Side-chain swaps in a nanobody against a diatom CAP10 domain protein

A lone tryptophan is the only aromatic residue in this site on a glycosyl transferase CAP10 domain-containing protein from Bacillariophyta, the diatoms. The rest of the site mixes mainly acidic and hydrophobic residues across helices and loops. The binder is a nanobody of 116 residues.

Target sequence: MAVWRGSMTGLDWMAMEQLPPSEREGLSDQDLCLRYSERCRLVYETNRPGSSGLVNAGMTDLLEGQIPEVINGVNLIKGEMSVAEQMRFKAIISIQGNDVASGLKWSLFSKSVVIMPPPTVTSWAMEELLVPWVHYVPLEDIGKIDERVKWVRDHDEESKRIAERATLWIWDMFFHPDASGDEVEVKAGIVRRYAQYFAEWKDA

Starting binder sequence: EVQLVESGGGLVQAGGSLRLSCAASGSISSARRLGWYRQAPGKQRVVVASIYSSGSTYYSNSVKGRFTISRDNAKNTVYLQMNSLKPEDTAVYYCWLLTRALEQYWGQGTQVTVSS

Co-folded model of the target and the binder:
């Protein structure tokens, strides 16, 4: 139903550093995964005993190495999955790591609907233009992933429309006449065109 | 505060072996994790192998079966035995220690160059 594949990045060191050392010493590997890593939490919750089976999520590698590959009997590592294989799922989950998720652009361009947390890291600056429920299904809490995947299953036509709007957004971003200009002009052009498309869509 | 000093790097022919050592200035027995990372030119630093306080180990897929991490708590030393070396193993190798308080310590790095 839904898929995620990626490296283990994006551990929230800043949040952990605000804890006193004695509290940090008390954090288990499970605490690190569930409380300080959206990617790890997704993989753990969807692969633990009793999970719904609606989500095929896994790490391709541990890249940064701070979280172990097995936590409480749950193996976080799965093999690579090609872009073509991932596009066969109704939904593609996207979770930023240390930076914007590397697969976000192609996933938004696909026929699959994107489920993702609202962006909090913007390295290419266009993520703030993405609107929840217009271009993607928002996932404000990783714990609601089954609810969001069930929503996609139960609202097939609306999910397809969200995916289509995301595809058009990506097309406009990469093929807009202003795409070769400086960064300020590119952003301004995209905002003007996007606002026009969004207004027309809501009125139709 | 922990200081980590790597040794054992160098130039080696493909198919050869090297053993890296990392001497710690303090006890490693209470460390949450110990490991070796590497960084090839123009690439990010990535984990190669780690060893947990339990004795469990992790190896990246690119080195699994060829590299072995070990530790000697009495000598406060961690080792990386690298066998069947390939040119793609060429990188700066860093010793890494994670304390129970999640404080990271890095060595200065040692160059490993594998010629074809």
């Amino acid at each position: 139903m839904a898929v995620w594949r990626g490296s283990m990045t994006g551990l929230d060191w800043m949040a952990m550093e605000q804890l006193p050392p004695s509290e940090r010493e008390g954090l288990s590997d499970q605490d690190l995964c569930l409380r300080y890593s959206e990617r790890c939490r997704l993989v753990y919750e969807t692969n633990r005993p009793g999970s719904s089976g609606l989500v095929n999520a896994g790490m391709t590698d541990l890249l940064e190495g701070q979280i172990p590959e097995v936590i409480n009997g749950v193996n976080l590592i799965k093999g690579e999955m090609s872009v073509a294989e991932q596009m066969r799922f109704k939904a593609i989950i996207s979770i930023q790591g240390n930076d914007v998720a590397s697969g976000l652009k192609w996933s938004l361009f696909s026929k699959s609907v994107v489920i993702m947390p609202p962006p909090t890291v913007t390295s290419w600056a266009m993520e703030e233009l993405l609107v929840p429920w217009v271009h993607y299904v928002p996932l404000e809490d990783i714990g609601k992933i089954d609810e969001r995947v069930k929503w996609v299953r139960d609202h097939d036509e609306e999910s397809k429309r969200i995916a289509e709007r995301a595809t058009l957004w990506i097309w406009d971003m990469f093929f807009h006449p202003d795409a070769s200009g400086d960064e300020v002009e590119v952003k301004a052009g995209i905002v003007r065109r996007y606002a026009q498309y969004f207004a027309e869509w809501k009125d139709a | 505060e922990v200081q980590l000093v790597e040794s054992g790097g160098g130039l080696v022919q493909a198919g050869g072996s090297l053993r890296l050592s990392c001497a710690a200035s303090g006890s490693i027995s209470s460390a949450r994790r110990l490991g070796w990372y590497r960084q090839a030119p123009g690439k990010q630093r990535v984990v190669v192998a780690s060893i947990y306080s339990s004795g469990s180990t992790y190896y990246s897929n690119s080195v699994k079966g060829r590299f072995t991490i070990s530790r000697d708590n009495a000598k406060n030393t961690v080792y990386l035995q690298m066998n069947s070396l390939k040119p793609e193993d060429t990188a700066v190798y860093y010793c890494w220690l994670l304390t129970r308080a999640l404080e990271q310590y890095w060595g200065q790095g040692t160059q490993v160059t594998v010629s074809s």

Every structure and outcome here is computed rather than measured, with each effect judged by comparing predicted interfaces. Each round makes one swap in the best design so far.

Q: Would R32Y, in the binder's CDR1, disrupt binding to the target?

A: Yes, predicted binding is severely disrupted. Binder Arg32 forms a salt bridge with target Asp29 and hydrogen bonds to the backbone of Leu27 and Ser28. With tyrosine, the binder cannot be placed reliably. A neutral ring probably cannot replace arginine's charge and multiple hydrogen-bond donors, and Arg32 stays.

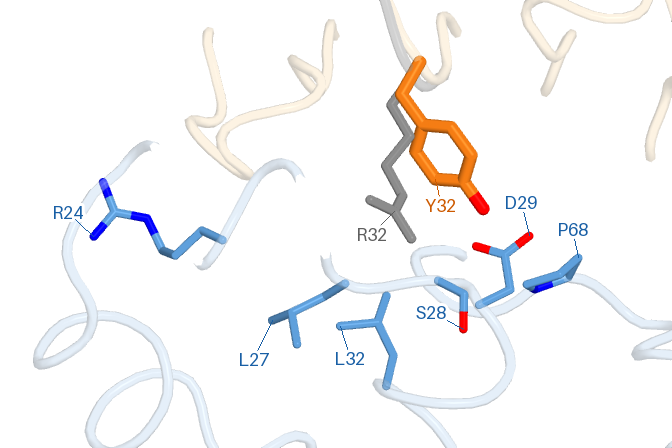
R32Y is overlaid on the earlier pose near target Arg24, Leu27, Ser28 and Asp29, with the old side chain gray, the new one orange and target residues blue. Each close-up shows one of several predicted models, with close polar atoms joined by dashes; the text follows the consensus of the predictions, so the two can differ.

Q: Could you tell me whether T99S, in CDR3, tends to improve or spoil binding?

A: It seems to do neither in the prediction. Neither threonine nor the smaller serine touches the target steadily. Elsewhere, gains and losses appear to balance: binder Tyr58, for example, gains a hydrogen bond to the backbone of target Leu62 but leaves Glu69. The swap is set aside.

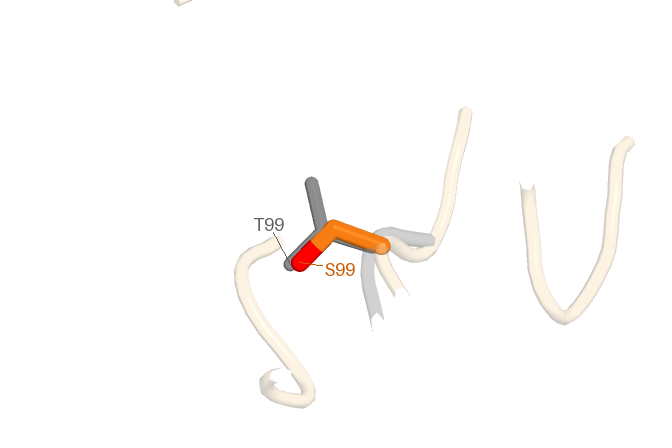
T99S is shown with no target residue close enough to draw.

Q: Is W96S, in CDR3, expected to increase the binder's affinity?

A: Yes, an increase is expected. Binder Trp96 rests against target Gln66, whereas serine makes no lasting contact. Some packing on target Trp13, Leu63 and Glu69 also goes, but new hydrogen bonds reach the target backbone, from binder Arg32 to Arg24 and from binder Tyr52 to Gly65 and Ile67. Removing the bulky ring may let the surfaces settle together. W96S is carried forward.

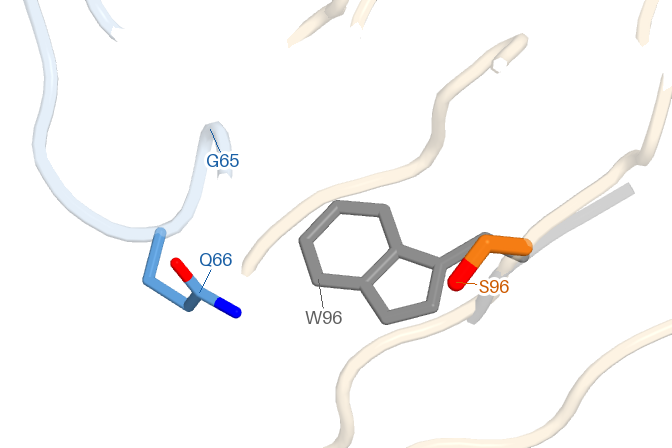
W96S is shown with target Gly65 and Gln66.

Q: After Y58F, in CDR2, does binding go down?

A: Yes, predicted binding falls sharply. Binder Tyr58 lies against target Leu62 and hydrogen bonds to its backbone. Phenylalanine keeps the ring but lacks the hydroxyl, and no dependable binding arrangement emerges. This suggests that the hydrogen bond matters, and Tyr58 stays.

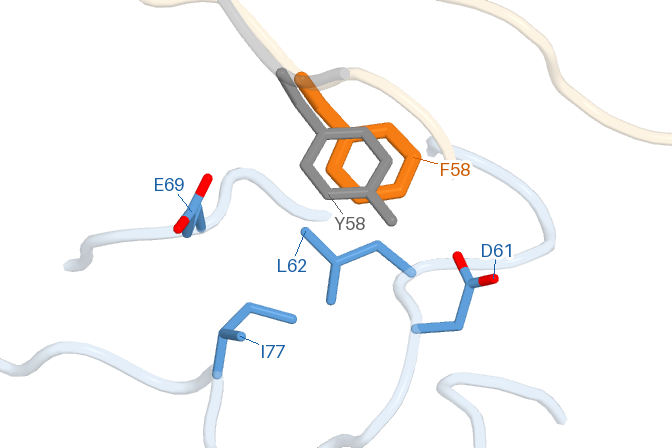
Y58F is shown with target Asp61, Leu62, Glu69 and Ile77.

Q: Would T99S disrupt binding now that the binder carries Ser96?

A: No, modelled binding looks undisturbed. Position 99 again has no steady partner. Binder Arg32 gains a hydrogen bond to the backbone of target Glu25, and binder Glu103 a salt bridge with target Arg24, but these bring no clear benefit. Thr99 remains.

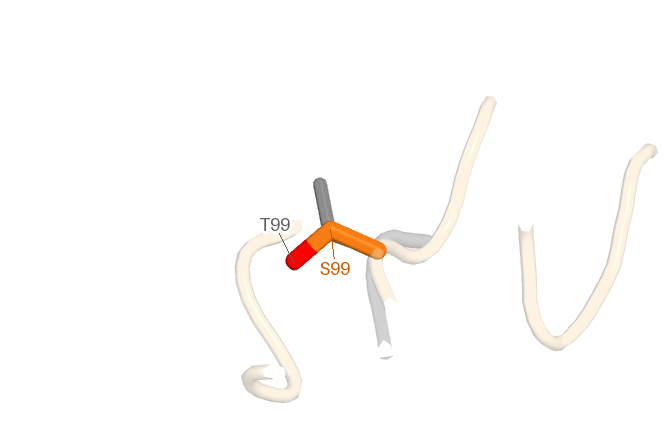
T99S is shown in the Ser96 design, with no target residue near enough to draw.

Q: Does R33A, in CDR1, tend to improve or spoil binding?

A: It tends to improve predicted binding. Binder Arg33 forms a salt bridge with target Asp29 in the starting design, but in the best design so far it only grazes Glu64 and Gly65. Alanine makes no steady contact, and binder Tyr52 loses its hydrogen bond to target Ile67. The contacts do not explain the gain, though shedding a long, underused side chain may help. R33A is carried forward alongside W96S.

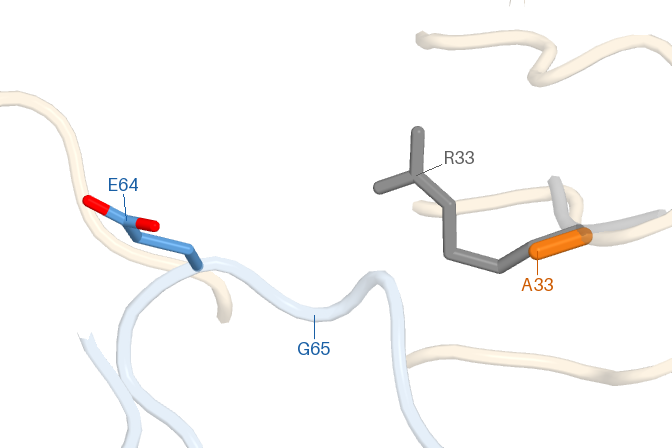
R33A is shown with target Glu64 and Gly65.

Q: Is L98F, in CDR3, expected to increase affinity?

A: No, little change is expected. Binder Leu98 touches target Gln66, and phenylalanine reaches Trp13 and Leu32 as well. However, binder Arg32 loses its own contact with target Leu32, so the larger ring may simply trade one contact for another. Leu98 stays.

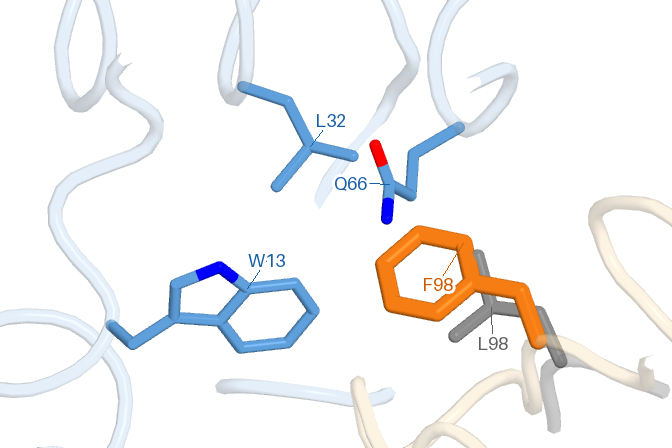
L98F is shown with target Trp13, Leu32 and Gln66.

Q: May I ask whether binding goes down after A101P, in CDR3?

A: Yes, it drops steeply in the prediction. The backbone of binder Ala101 hydrogen bonds to target Arg24, and the proline variant finds no convincing position on the target. Proline restricts backbone shape and lacks an amide hydrogen, either of which could upset this part of the loop. The swap is dropped.

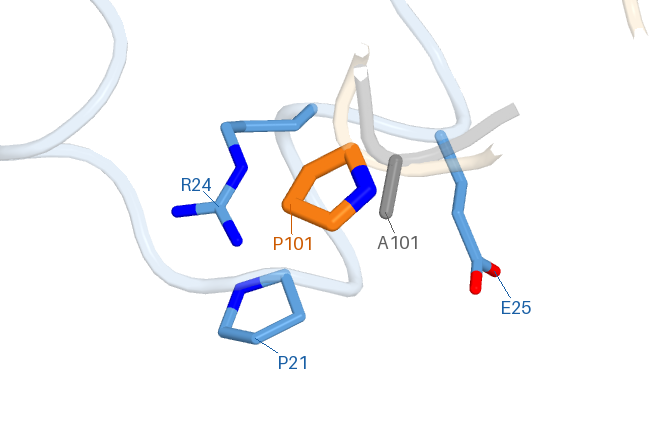
A101P is overlaid on the earlier pose beside target Pro21, Arg24 and Glu25.

Q: Would R100Q, in CDR3, disrupt binding?

A: No, predicted binding looks much the same. Binder Arg100 leans on target Glu25 and hydrogen bonds to its backbone. Glutamine keeps only the packing, which suggests that neither the charge nor that bond is essential. Arg100 remains.

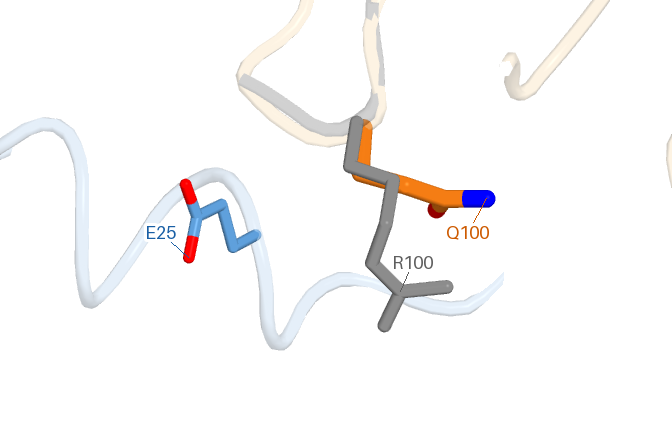
R100Q is shown with target Glu25.

Q: Could you say whether Y52W, in CDR2, tends to improve or spoil binding?

A: It spoils predicted binding badly. Binder Tyr52 hydrogen bonds to the backbone of target Gly65 and sits against Ile67 and Pro68. Tryptophan touches the whole stretch from Gly65 to Pro68 but loses the bond, while binder Leu98 leaves target Gln66. Broader contact apparently cannot replace a precise fit, and the swap is discarded.

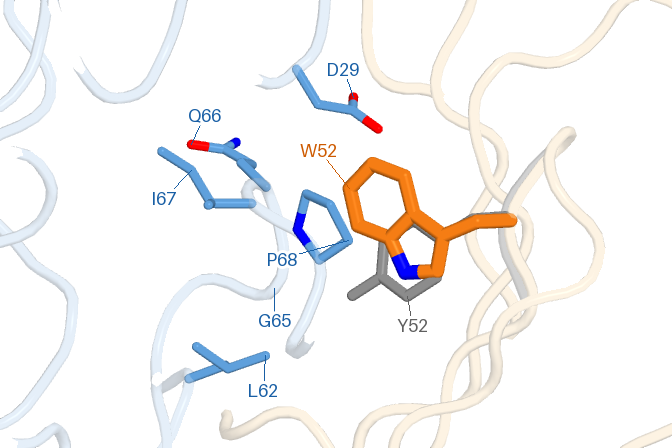
Y52W is shown with target Asp29, Leu62 and Gly65 through Pro68.

Q: Is Y52S expected to increase affinity?

A: No, a large decrease is expected, and the complex has no trustworthy arrangement. Serine keeps a hydroxyl but is probably too short to reach the backbone of target Gly65, and it has no ring to lay against Ile67 and Pro68. Tyrosine is retained.

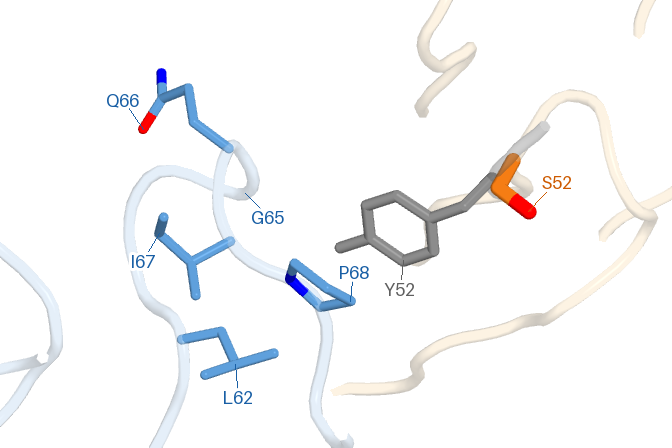
Y52S is shown with target Leu62 and Gly65 through Pro68.

Q: After Y52K, does binding go down?

A: Yes, computed binding goes down a long way. Lysine forms a salt bridge with target Asp29 and still touches Pro68, but gives up the Gly65 hydrogen bond and the Ile67 packing. Even on this acidic surface, a charge pair seems a poor exchange for tyrosine's ring and hydroxyl. Binder Tyr52 stays.

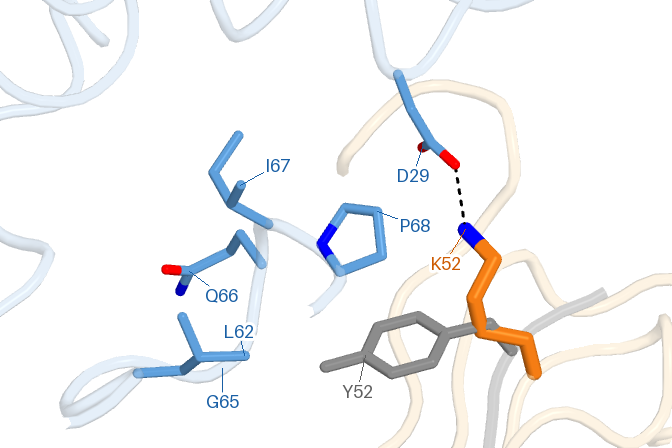
Y52K is shown with target Asp29, Leu62 and Gly65 through Pro68.

Q: Would A101S, in CDR3, disrupt binding?

A: No, binding looks undisturbed in the model. Alanine's backbone hydrogen bond to target Arg24 gives way to serine contacts with Pro21 and Glu25. Losing that bond is therefore unlikely to explain the proline result by itself, and small size with an ordinary backbone may matter more. Binder Ala101 remains.

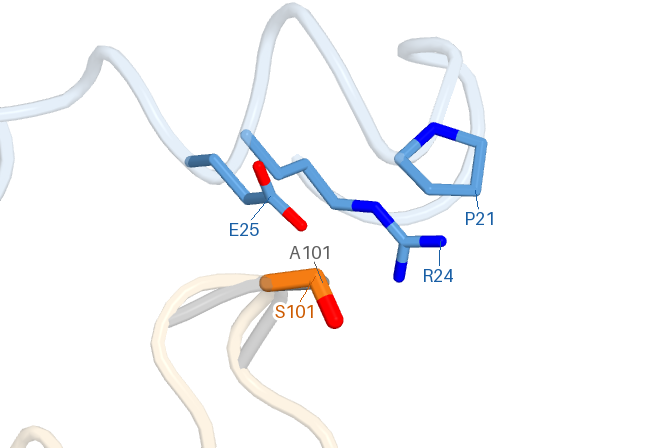
A101S is shown with target Pro21, Arg24 and Glu25.

Q: Does L102F, in CDR3, tend to improve or spoil binding?

A: It tends to spoil predicted binding. Binder Leu102 nestles against the hydrophobic target residues Met16 and Leu32. Phenylalanine keeps both and adds Leu11, Trp13 and Gln66, so the contacts alone do not explain the decline. The rigid ring may crowd the patch, and it is not kept.

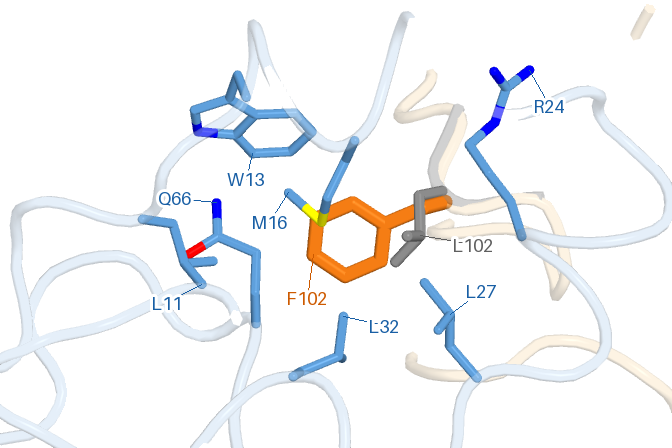
L102F is shown with target residues including Leu11, Trp13, Met16, Leu32 and Gln66.

Q: Is R100F expected to increase affinity?

A: No, essentially no change is expected. Like glutamine, phenylalanine keeps the packing against target Glu25 without the hydrogen bond. Binder Arg32 also loses its bond to the backbone of target Arg24, at no evident cost. Position 100 appears to accept quite different chemistries, and arginine stays.

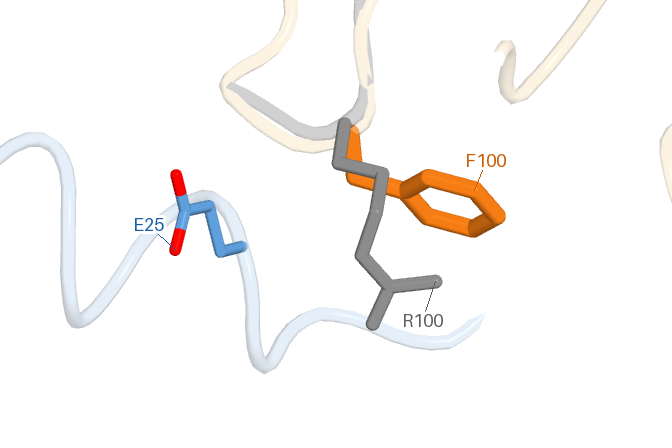
R100F is shown with target Glu25.

Q: May I ask whether binding goes down after R32M, in CDR1?

A: Yes, predicted binding falls greatly. In the best design so far, binder Arg32 hydrogen bonds to the backbone of target Arg24 and Leu27 and rests on target Leu32. Methionine is long and flexible, but its side chain cannot donate those bonds, which may be why the binder's placement becomes uncertain. The swap is dropped.

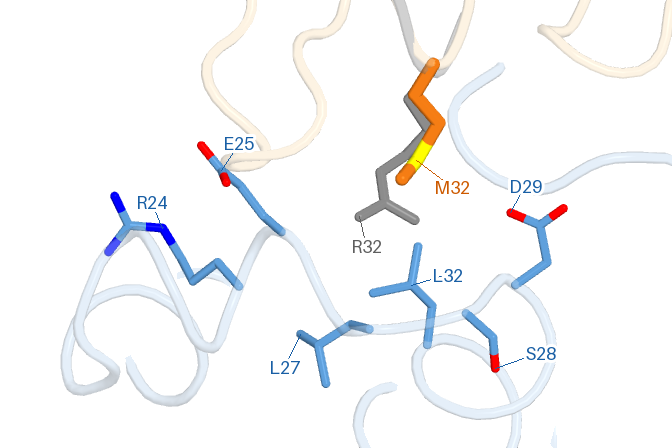
R32M is overlaid on the earlier pose near target Arg24, Leu27, Asp29 and Leu32.

Q: Would A101D disrupt binding?

A: Yes, modelled binding weakens. Aspartate keeps the backbone hydrogen bond to target Arg24 and adds contacts with Pro21 and Glu25. Serine touches the same pair without penalty, so a plausible cause is the negative charge placed beside target Glu25. Alanine is retained.

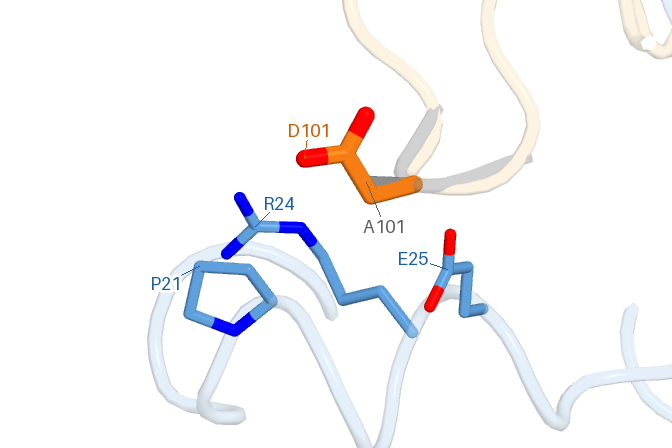
A101D is shown with target Pro21, Arg24 and Glu25.

Q: Could you tell me whether R32W tends to improve or spoil binding?

A: It spoils predicted binding severely, leaving no reliable placement. Tryptophan offers a broad surface but only one side-chain donor on a rigid ring. Like tyrosine and methionine, it probably cannot reproduce arginine's hold on the backbone of target Arg24 and Leu27. Binder Arg32 stays.

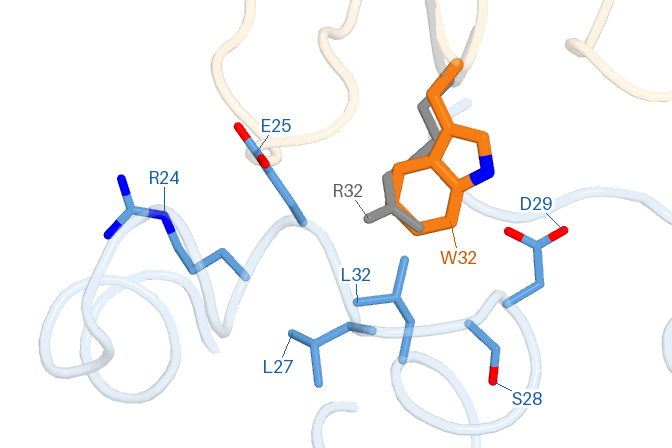
R32W is overlaid on the earlier pose near target Arg24, Leu27, Asp29 and Leu32.

The best design overall is R33A/W96S. Its predicted binding is far better than that of the starting design, although the modelled interface is only moderately confident.

Final binder sequence: EVQLVESGGGLVQAGGSLRLSCAASGSISSARALGWYRQAPGKQRVVVASIYSSGSTYYSNSVKGRFTISRDNAKNTVYLQMNSLKPEDTAVYYCSLLTRALEQYWGQGTQVTVSS

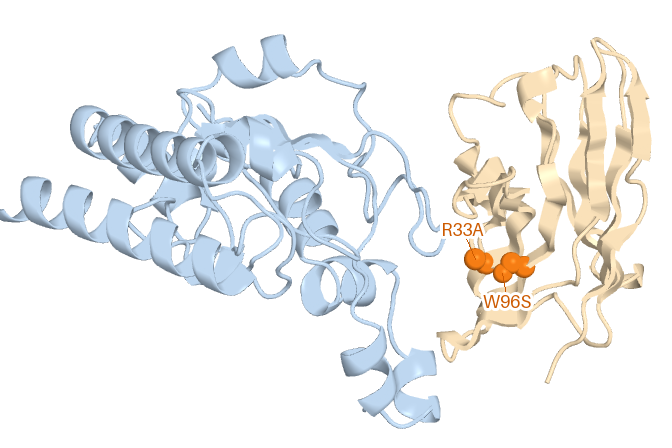
The final complex shows the target in pale blue and the binder in pale orange, with the R33A/W96S side chains as orange spheres.

The predictions favor a binder that hydrogen bonds to this target's backbone. They call for arginine at binder position 32, reaching target Arg24 and Leu27, and tyrosines at 52 and 58, pairing ring packing with bonds to target Gly65 and Leu62. Binder framework residues Tyr37, Val46 and Val47 hold the target loop from Leu63 to Gly65, and binder Gln104 bonds to target Gln66, though no swap tests these.

Around those anchors, the predictions favor small side chains at binder positions 33 and 96, alanine or serine at 101, and leucine over phenylalanine at 102. Positions 98, 99 and 100 tolerate the swaps tried without benefiting. What they argue against is replacing Arg32, Tyr52 or Tyr58, putting proline or aspartate at 101, and adding bulk merely to touch more of the target.